The starting design is a helical minibinder of 91 residues, set against the sulfurtransferase TusB from Acinetobacter.

Starting design: NELKELVKEFRSVFRRFRGKVLRFLFRRRRAGDDDEEEREENLKKLEKLDKLRRELKSVIEQLKQGNKSVSYEEARKLMQEFEREMDRYLN

Target: MQSISTLYIVQASFARIEQCLVELEHLIQPQDAVILMEDSVFALSLPVENHPMEKLQVLYVLESDAHLIPAHLSTLVNIINYVDFAQMVQNAEKVITWK

This is the structural model for those sequences.
Amino acid sequence: MQSISTLYIVQASFARIEQCLVELEHLIQPQDAVILMEDSVFALSLPVENHPMEKLQVLYVLESDAHLIPAHLSTLVNIINYVDFAQMVQNAEKVITWK
Amino acid sequence: NELKELVKEFRSVFRRFRGKVLRFLFRRRRAGDDDEEEREENLKKLEKLDKLRRELKSVIEQLKQGNKSVSYEEARKLMQEFEREMDRYLN
């Protein structure tokens, strides 16, 4: 039984992506998860120092956005479908949209 | 041309689908729905919708490749079905 404390649904614009990652880096706890949606997937193209990727074993991207993932980073991201996404939203203790 | 219009329509429909999914899931959470049976029904609905979405995308990709075994009429019928099922299951 995998439980997620807080699921962060990141829907940041290009202008906000870098700042959103800085904010999340200070908030993320070991049992939290992050899903990057739409333009927020471009966060993976930012310098590694500004990513919470090394602290997150549970970084997610929807399959409909998977084409936005840089090829060399595809193994660092969990690609999920909408059924998986729904299960995460329903089972997480908290769900927060982060814009 | 007709292909460009179809792709533009699909983008619009898909954007609406994503918004409806999020709103639907947050409504279920606010209702405090702990009934496992109802959760399974909602997942089945989403699975059916996601299957329609993938089928529609596949047809559009075949049209982009010039595949003559599919038609614009088929794609538009499938898009209308996807929109109807979105409204049916996610409202």

All structures and changes in binding described here are computed predictions, not measurements.

The binder meets the target with its first two helices. Along helix 1, F14 and F17 lie against target Y82, while V21, L22 and L25 gather around target F85, and F26 rests on target V95 and T97. Binder R18 forms salt bridges with target E38 and D65, and binder R29 hydrogen-bonds to the target backbone. Helix 2 runs from R39, beside target N91, to R53 and R54, which both pair with target E63. Each candidate makes a substitution in the best binder so far, called the reference, and is compared with it.

R39K is predicted to leave binding about the same. The arginine on helix 2 hydrogen-bonds to target N91, whereas the lysine keeps the positive charge and leans against target Q90. Either that hydrogen bond is worth little or the new contact makes up for it. The starting design remains the reference.

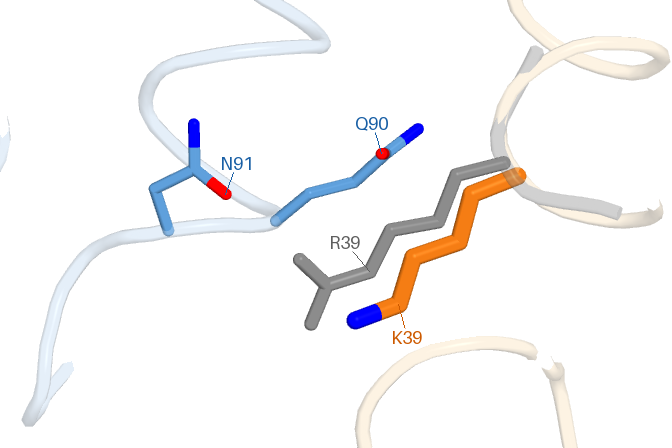
R39K is shown with the old side chain in gray, the new one in orange, and target Q90 and N91 in blue. These views use one predicted model apiece and draw its polar contacts as dashes; the discussion ignores those that don't recur across predictions.

R53F is expected to hurt binding badly. A salt bridge to target E63 gives way to a phenyl ring against target S64, and binder D50 loses touch with target Y82. The lost contacts need not be the cause: a bulky, nonpolar ring may simply be a poor neighbor for this polar, acidic stretch of the target.

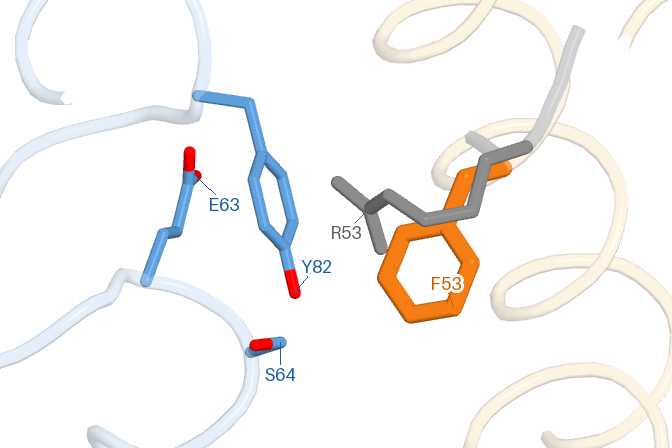
R53F is shown with target E63, S64 and Y82.

On helix 1, F14W is predicted to diminish binding. Phenylalanine touches both S64 and Y82 of the target, while tryptophan keeps only the serine contact. The side chain is still aromatic, so the likelier difficulty is fitting the larger indole into this spot.

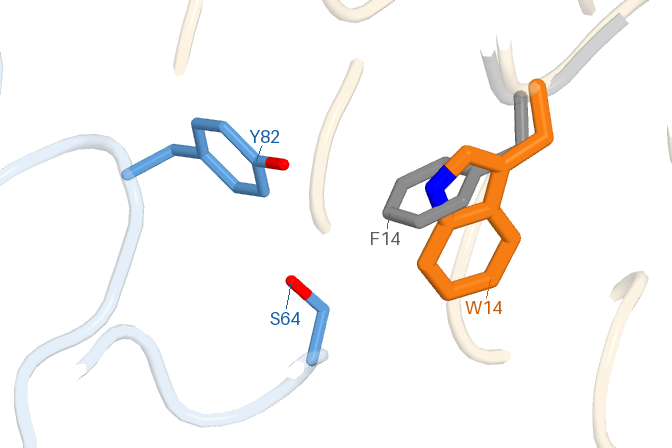
F14W appears beside target S64 and Y82.

L43F is expected to make little difference. The leucine lies against target Q87, and the phenylalanine extends that contact to target A86 and Q90. Binder L25 also gains a backbone hydrogen bond to target Q90. This part of the surface seems to have room for a ring without rewarding it, and the substitution is not kept.

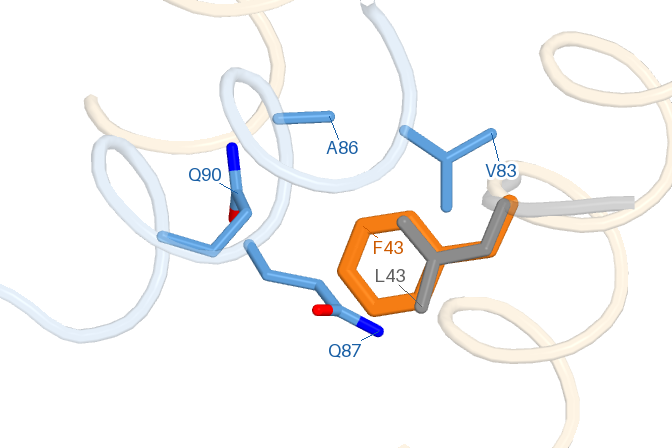
L43F is drawn with target V83, A86, Q87 and Q90.

With L46F, the prediction is diminished binding. The leucine only grazes target Y82, V83 and A86. The phenylalanine settles against target A86, but farther along helix 2, binder R54 loses its salt bridge to target E63. One reading is that making room for the ring shifts the helix.

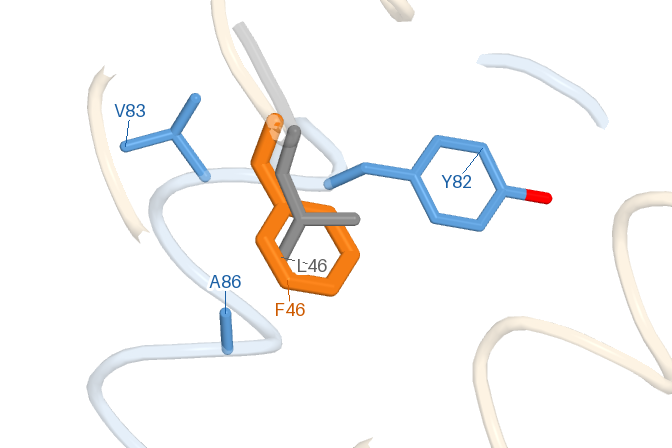
L46F is shown near target Y82, V83 and A86.

F17L is predicted to diminish binding sharply. Leucine still reaches target Y82, as phenylalanine does, yet binder F14 and D50 both lose contact with that tyrosine. A new contact between binder R18 and target M37 does not compensate. The ring at position 17 may organize the packing around the tyrosine in a way that a smaller, aliphatic side chain cannot.

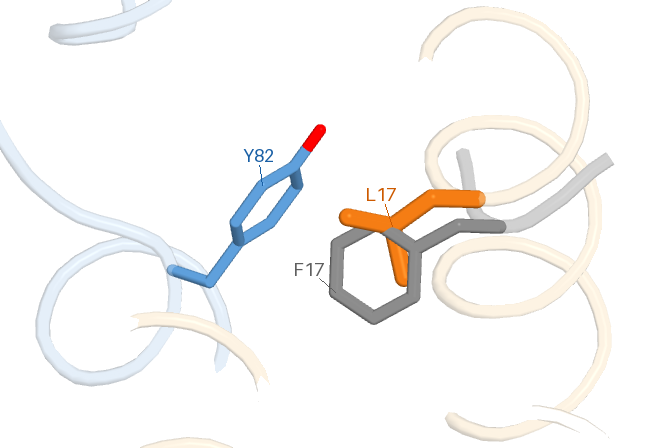
F17L is drawn next to target Y82.

For R53Q, predicted binding is essentially unchanged. Glutamine gives up the salt bridge to target E63 and finds no lasting partner, and binder D50 again parts from target Y82. R53F suffers the same losses, so its large penalty probably comes from the ring itself. Binder R54 still pairs with target E63, which may make the charge at 53 dispensable.

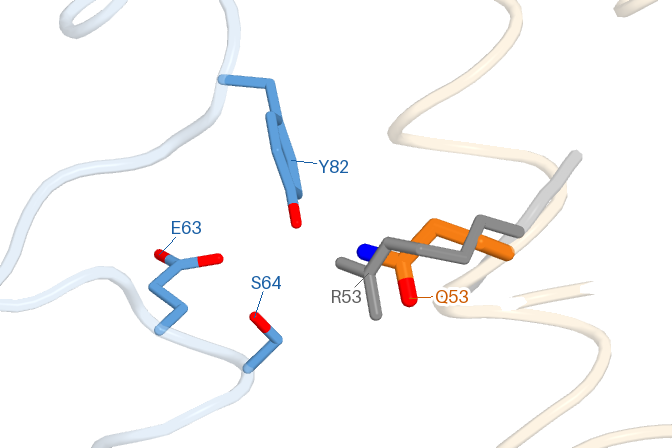
R53Q appears with target E63, S64 and Y82.

L25K is expected to hurt binding severely. In the reference, leucine sits on a nonpolar patch formed by target F85, A86 and V89. The lysine variant cannot be placed reliably on the target, so its contacts are unknown. The cost of burying a charge on that patch is a plausible explanation.

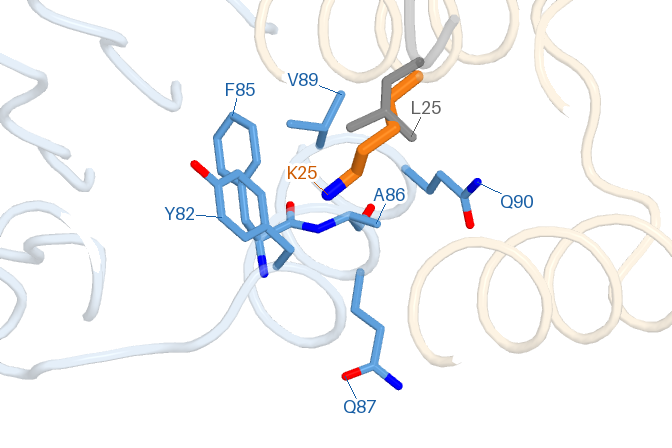
L25K is laid onto the pose of the reference, with target residues including F85, A86 and V89.

F14M is predicted neither to help nor to hurt. The flexible methionine holds no consistent contact with the target, giving up the ring's contacts with target S64 and Y82, while binder R39 comes to rest against target Q90. This suggests that the ring is not essential, and that F14W suffers more from bulk than from a lost contact. The reference is still the starting design.

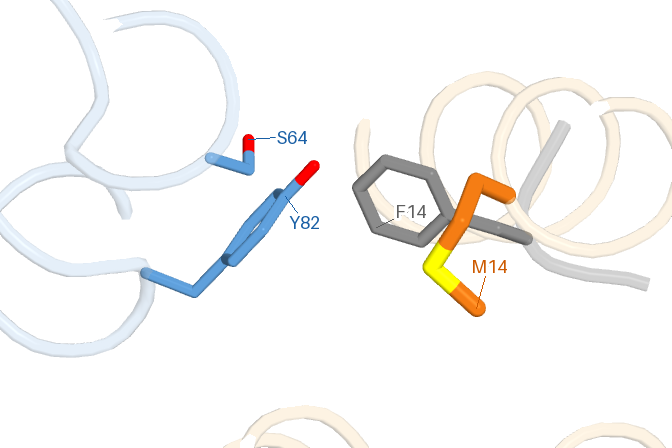
F14M is shown beside target S64 and Y82.

L22I is predicted to boost binding. Isoleucine keeps the leucine's contact with target F85 and also reaches target M37. Nearby on helix 1, binder R18 now touches target M37 too, and binder R15 gains a salt bridge to target E38. Moving the branch closer to the backbone, with no change in size, appears to improve the nonpolar fit and the seating of the helix. This candidate becomes the reference, and L22I is carried forward.

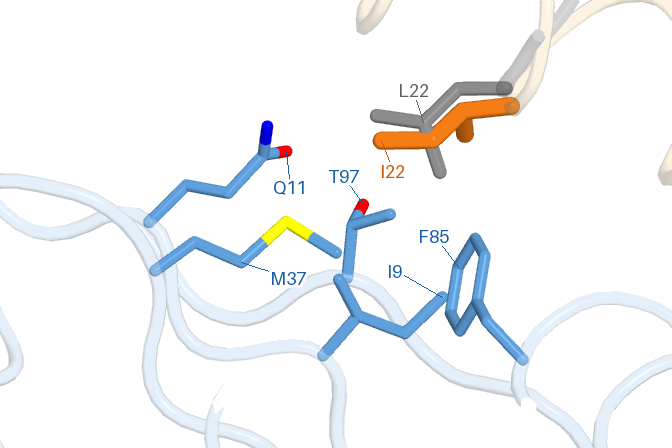
L22I is drawn among target I9, Q11, M37, F85 and T97.

D50N is expected to hurt. The aspartate lies against target Y82 and close to the like charge of target E63. Asparagine removes that repulsion and hydrogen-bonds to the glutamate, but leaves the tyrosine. The lost packing may outweigh the new bond, or the aspartate may help position binder R53 and R54; the contacts do not settle the matter.

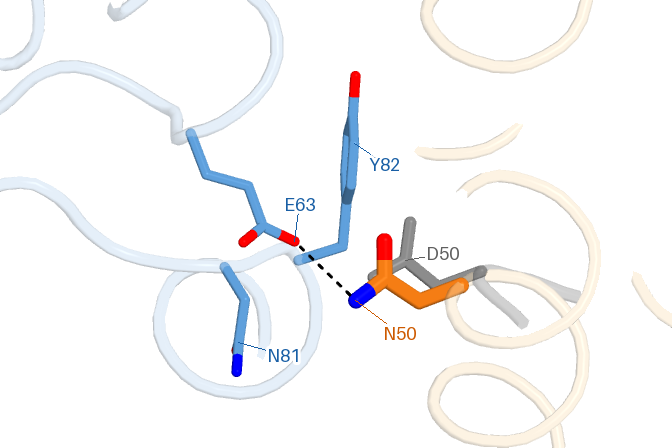
D50N appears with target E63, N81 and Y82.

L46Y is predicted to diminish binding greatly. In the current reference the leucine rests against target Y82, but with tyrosine in its place no dependable arrangement of the complex emerges. Taken with L46F, this suggests that aromatic rings fit poorly here, and the hydroxyl may add a cost of its own.

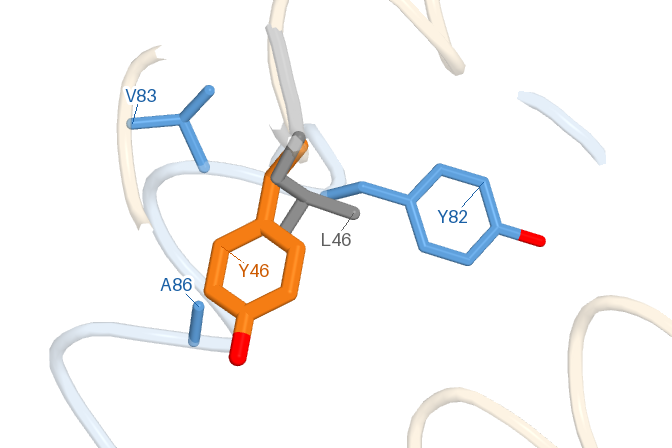
L46Y is shown with target Y82, V83 and A86.

E83D, on the binder's third helix, has no appreciable effect on predicted binding. Neither the glutamate nor the shorter aspartate stays in contact with the target. A substitution that preserves charge away from the interface presumably has little to act on, and it is not kept.

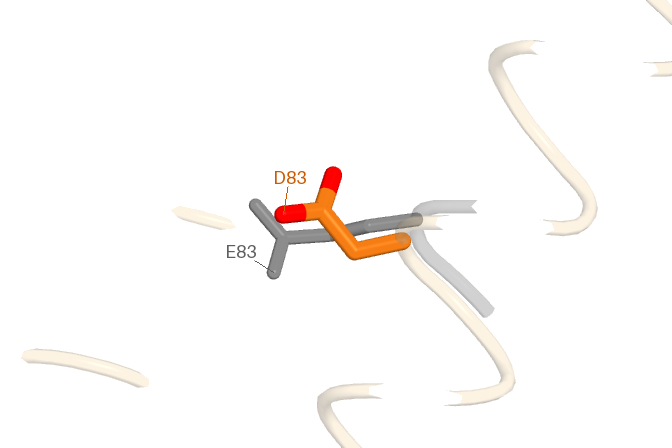
E83D is shown with no target residue near enough to draw.

L43H is expected to hurt binding. Histidine retains the leucine's contact with target Q87 and adds target V83, while binder V21 loses a contact with target Y82 that it has in the reference. Since phenylalanine is tolerated here in the starting design, the polarity of the imidazole is a likelier problem than its size.

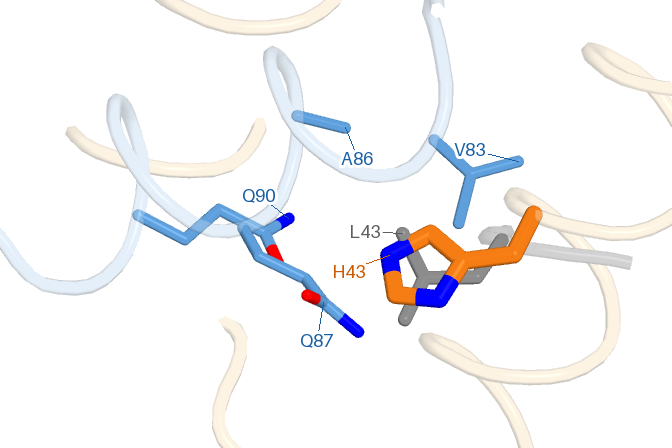
L43H is drawn alongside target V83, A86, Q87 and Q90.

Adding a hydroxyl through F26Y is predicted to diminish binding. In the reference, phenylalanine covers I9, V95 and T97 on the target's strands. Tyrosine stays on target V95 and hydrogen-bonds to both the side chain and backbone of target T97, but loses target I9. The new bonds apparently fail to repay the lost nonpolar packing and the cost of taking the hydroxyl out of water.

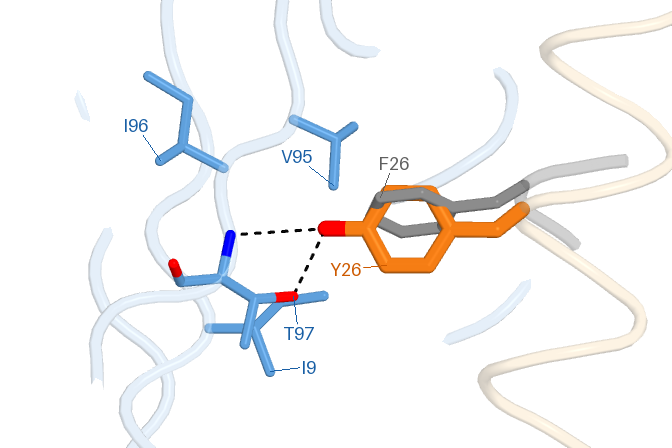
F26Y appears with target I9, V95, I96 and T97.

R29A is expected to hurt a great deal. The arginine hydrogen-bonds to the backbone of target V89, A92 and E93, and lies along target V89 and V95. Alanine merely brushes target V89, and binder F26 also slips away from target I9. The long, charged side chain probably anchors this end of helix 1, offering its hydrogen-bond donors where a target helix turns into a loop.

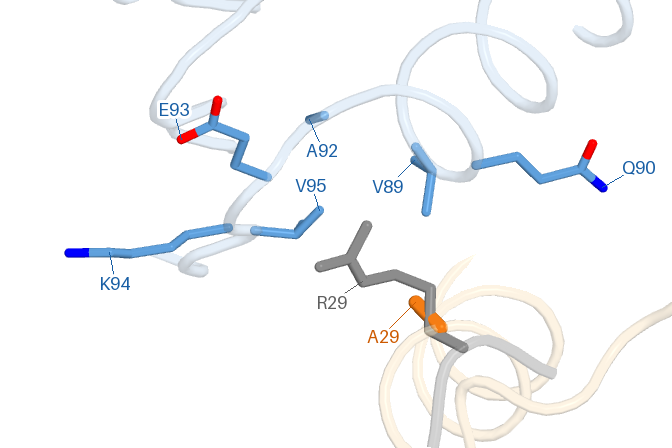
R29A is shown with target residues including V89, A92, E93 and V95.

For L46A, the prediction is strongly diminished binding. Alanine removes most of the side chain that meets target Y82, and the modelled complex is too uncertain for its contacts to be read. As larger rings also fare poorly, position 46 seems to need a nonpolar side chain of intermediate size.

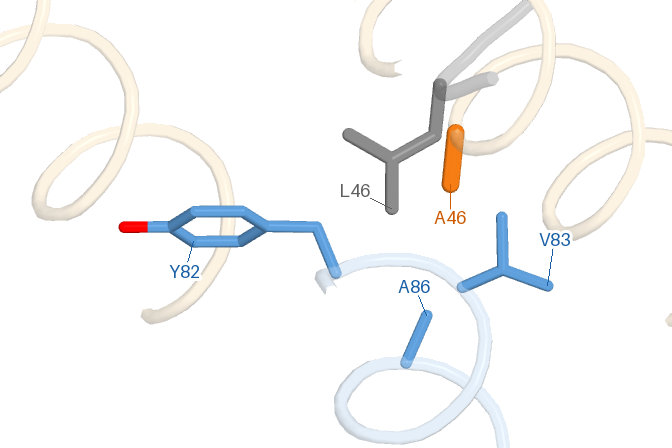
L46A is drawn near target Y82, V83 and A86.

F26L is expected to leave binding much as it is. Leucine holds on to target V95 but not target I9 or T97, and binder R29 gains a contact with target K94. Losing target I9 is therefore tolerable, which points to the hydroxyl as the likelier fault in F26Y. The reference keeps its phenylalanine.

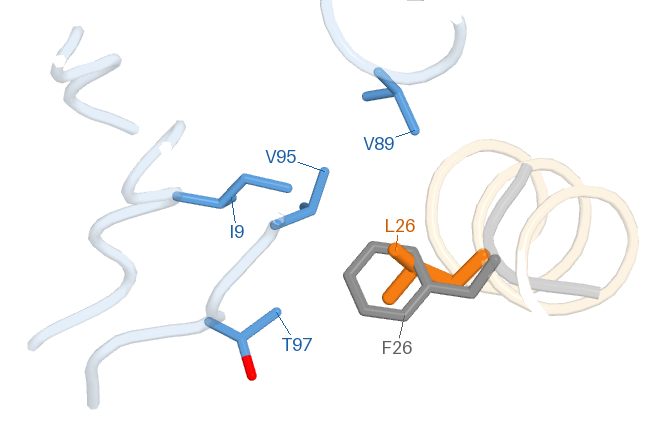
F26L appears beside target I9, V89, V95 and T97.

L46I is expected to help binding. Isoleucine rests against target Y82 just as leucine does, and the gains appear earlier in helix 2: binder R39 makes a backbone hydrogen bond to target Q90, and binder L43 now touches that glutamine as well. The same volume in a different shape may let the helix lie more snugly against the target. L46I is kept.

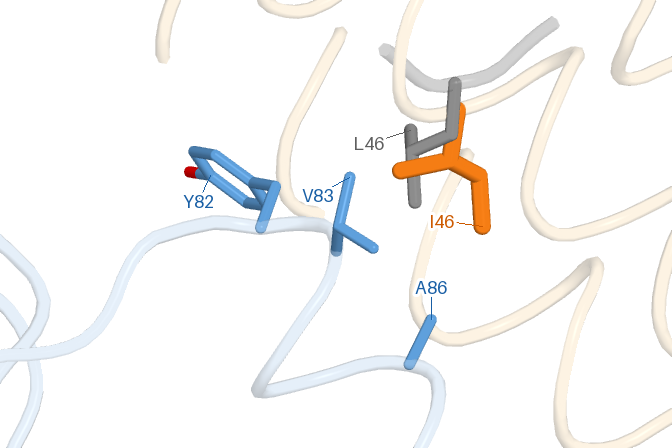
L46I is shown with target Y82, V83 and A86.

The best design overall is L22I+L46I. It is predicted to bind better than the starting design, and its interface is modelled with confidence.

Final design: NELKELVKEFRSVFRRFRGKVIRFLFRRRRAGDDDEEEREENLKKIEKLDKLRRELKSVIEQLKQGNKSVSYEEARKLMQEFEREMDRYLN

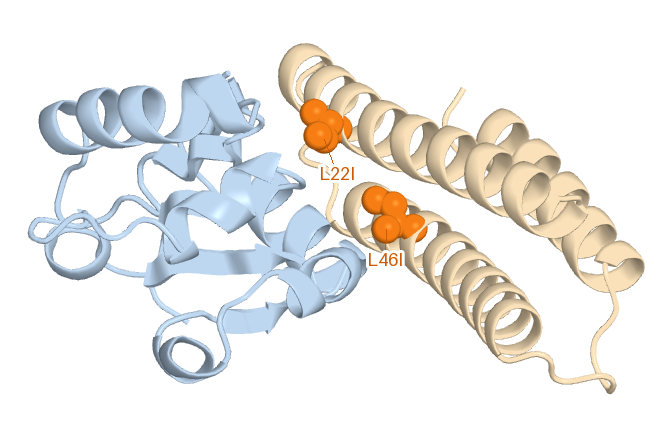
The whole final complex is shown with the target in pale blue, the binder in pale orange, and the side chains changed by L22I+L46I as orange spheres.

Against TusB, the predictions favor a closely fitted nonpolar core around target Y82 and F85. On binder helix 1, that means phenylalanine over leucine at 17, isoleucine at 22 to reach target M37 and F85, and a nonpolar residue such as leucine at 25. Arginine at 29 appears to fasten the end of this core to the target backbone. On helix 2, the predictions favor a medium aliphatic side chain at 46, with isoleucine the best of those tried, and aspartate over asparagine at 50 despite the nearby target E63.

Other binder positions allow more choice. Predicted binding holds with phenylalanine or methionine at 14, phenylalanine or leucine at 26 and 43, arginine or lysine at 39, and arginine or glutamine at 53. The predictions argue against a charge at 25, truncation at 29 or 46, tryptophan at 14, aromatic rings at 46 or 53, and polar rings at 26 or 43. Added bulk or an extra hydrogen bond is no guarantee of improvement here, and both predicted gains come from reshaping a nonpolar side chain while keeping its size.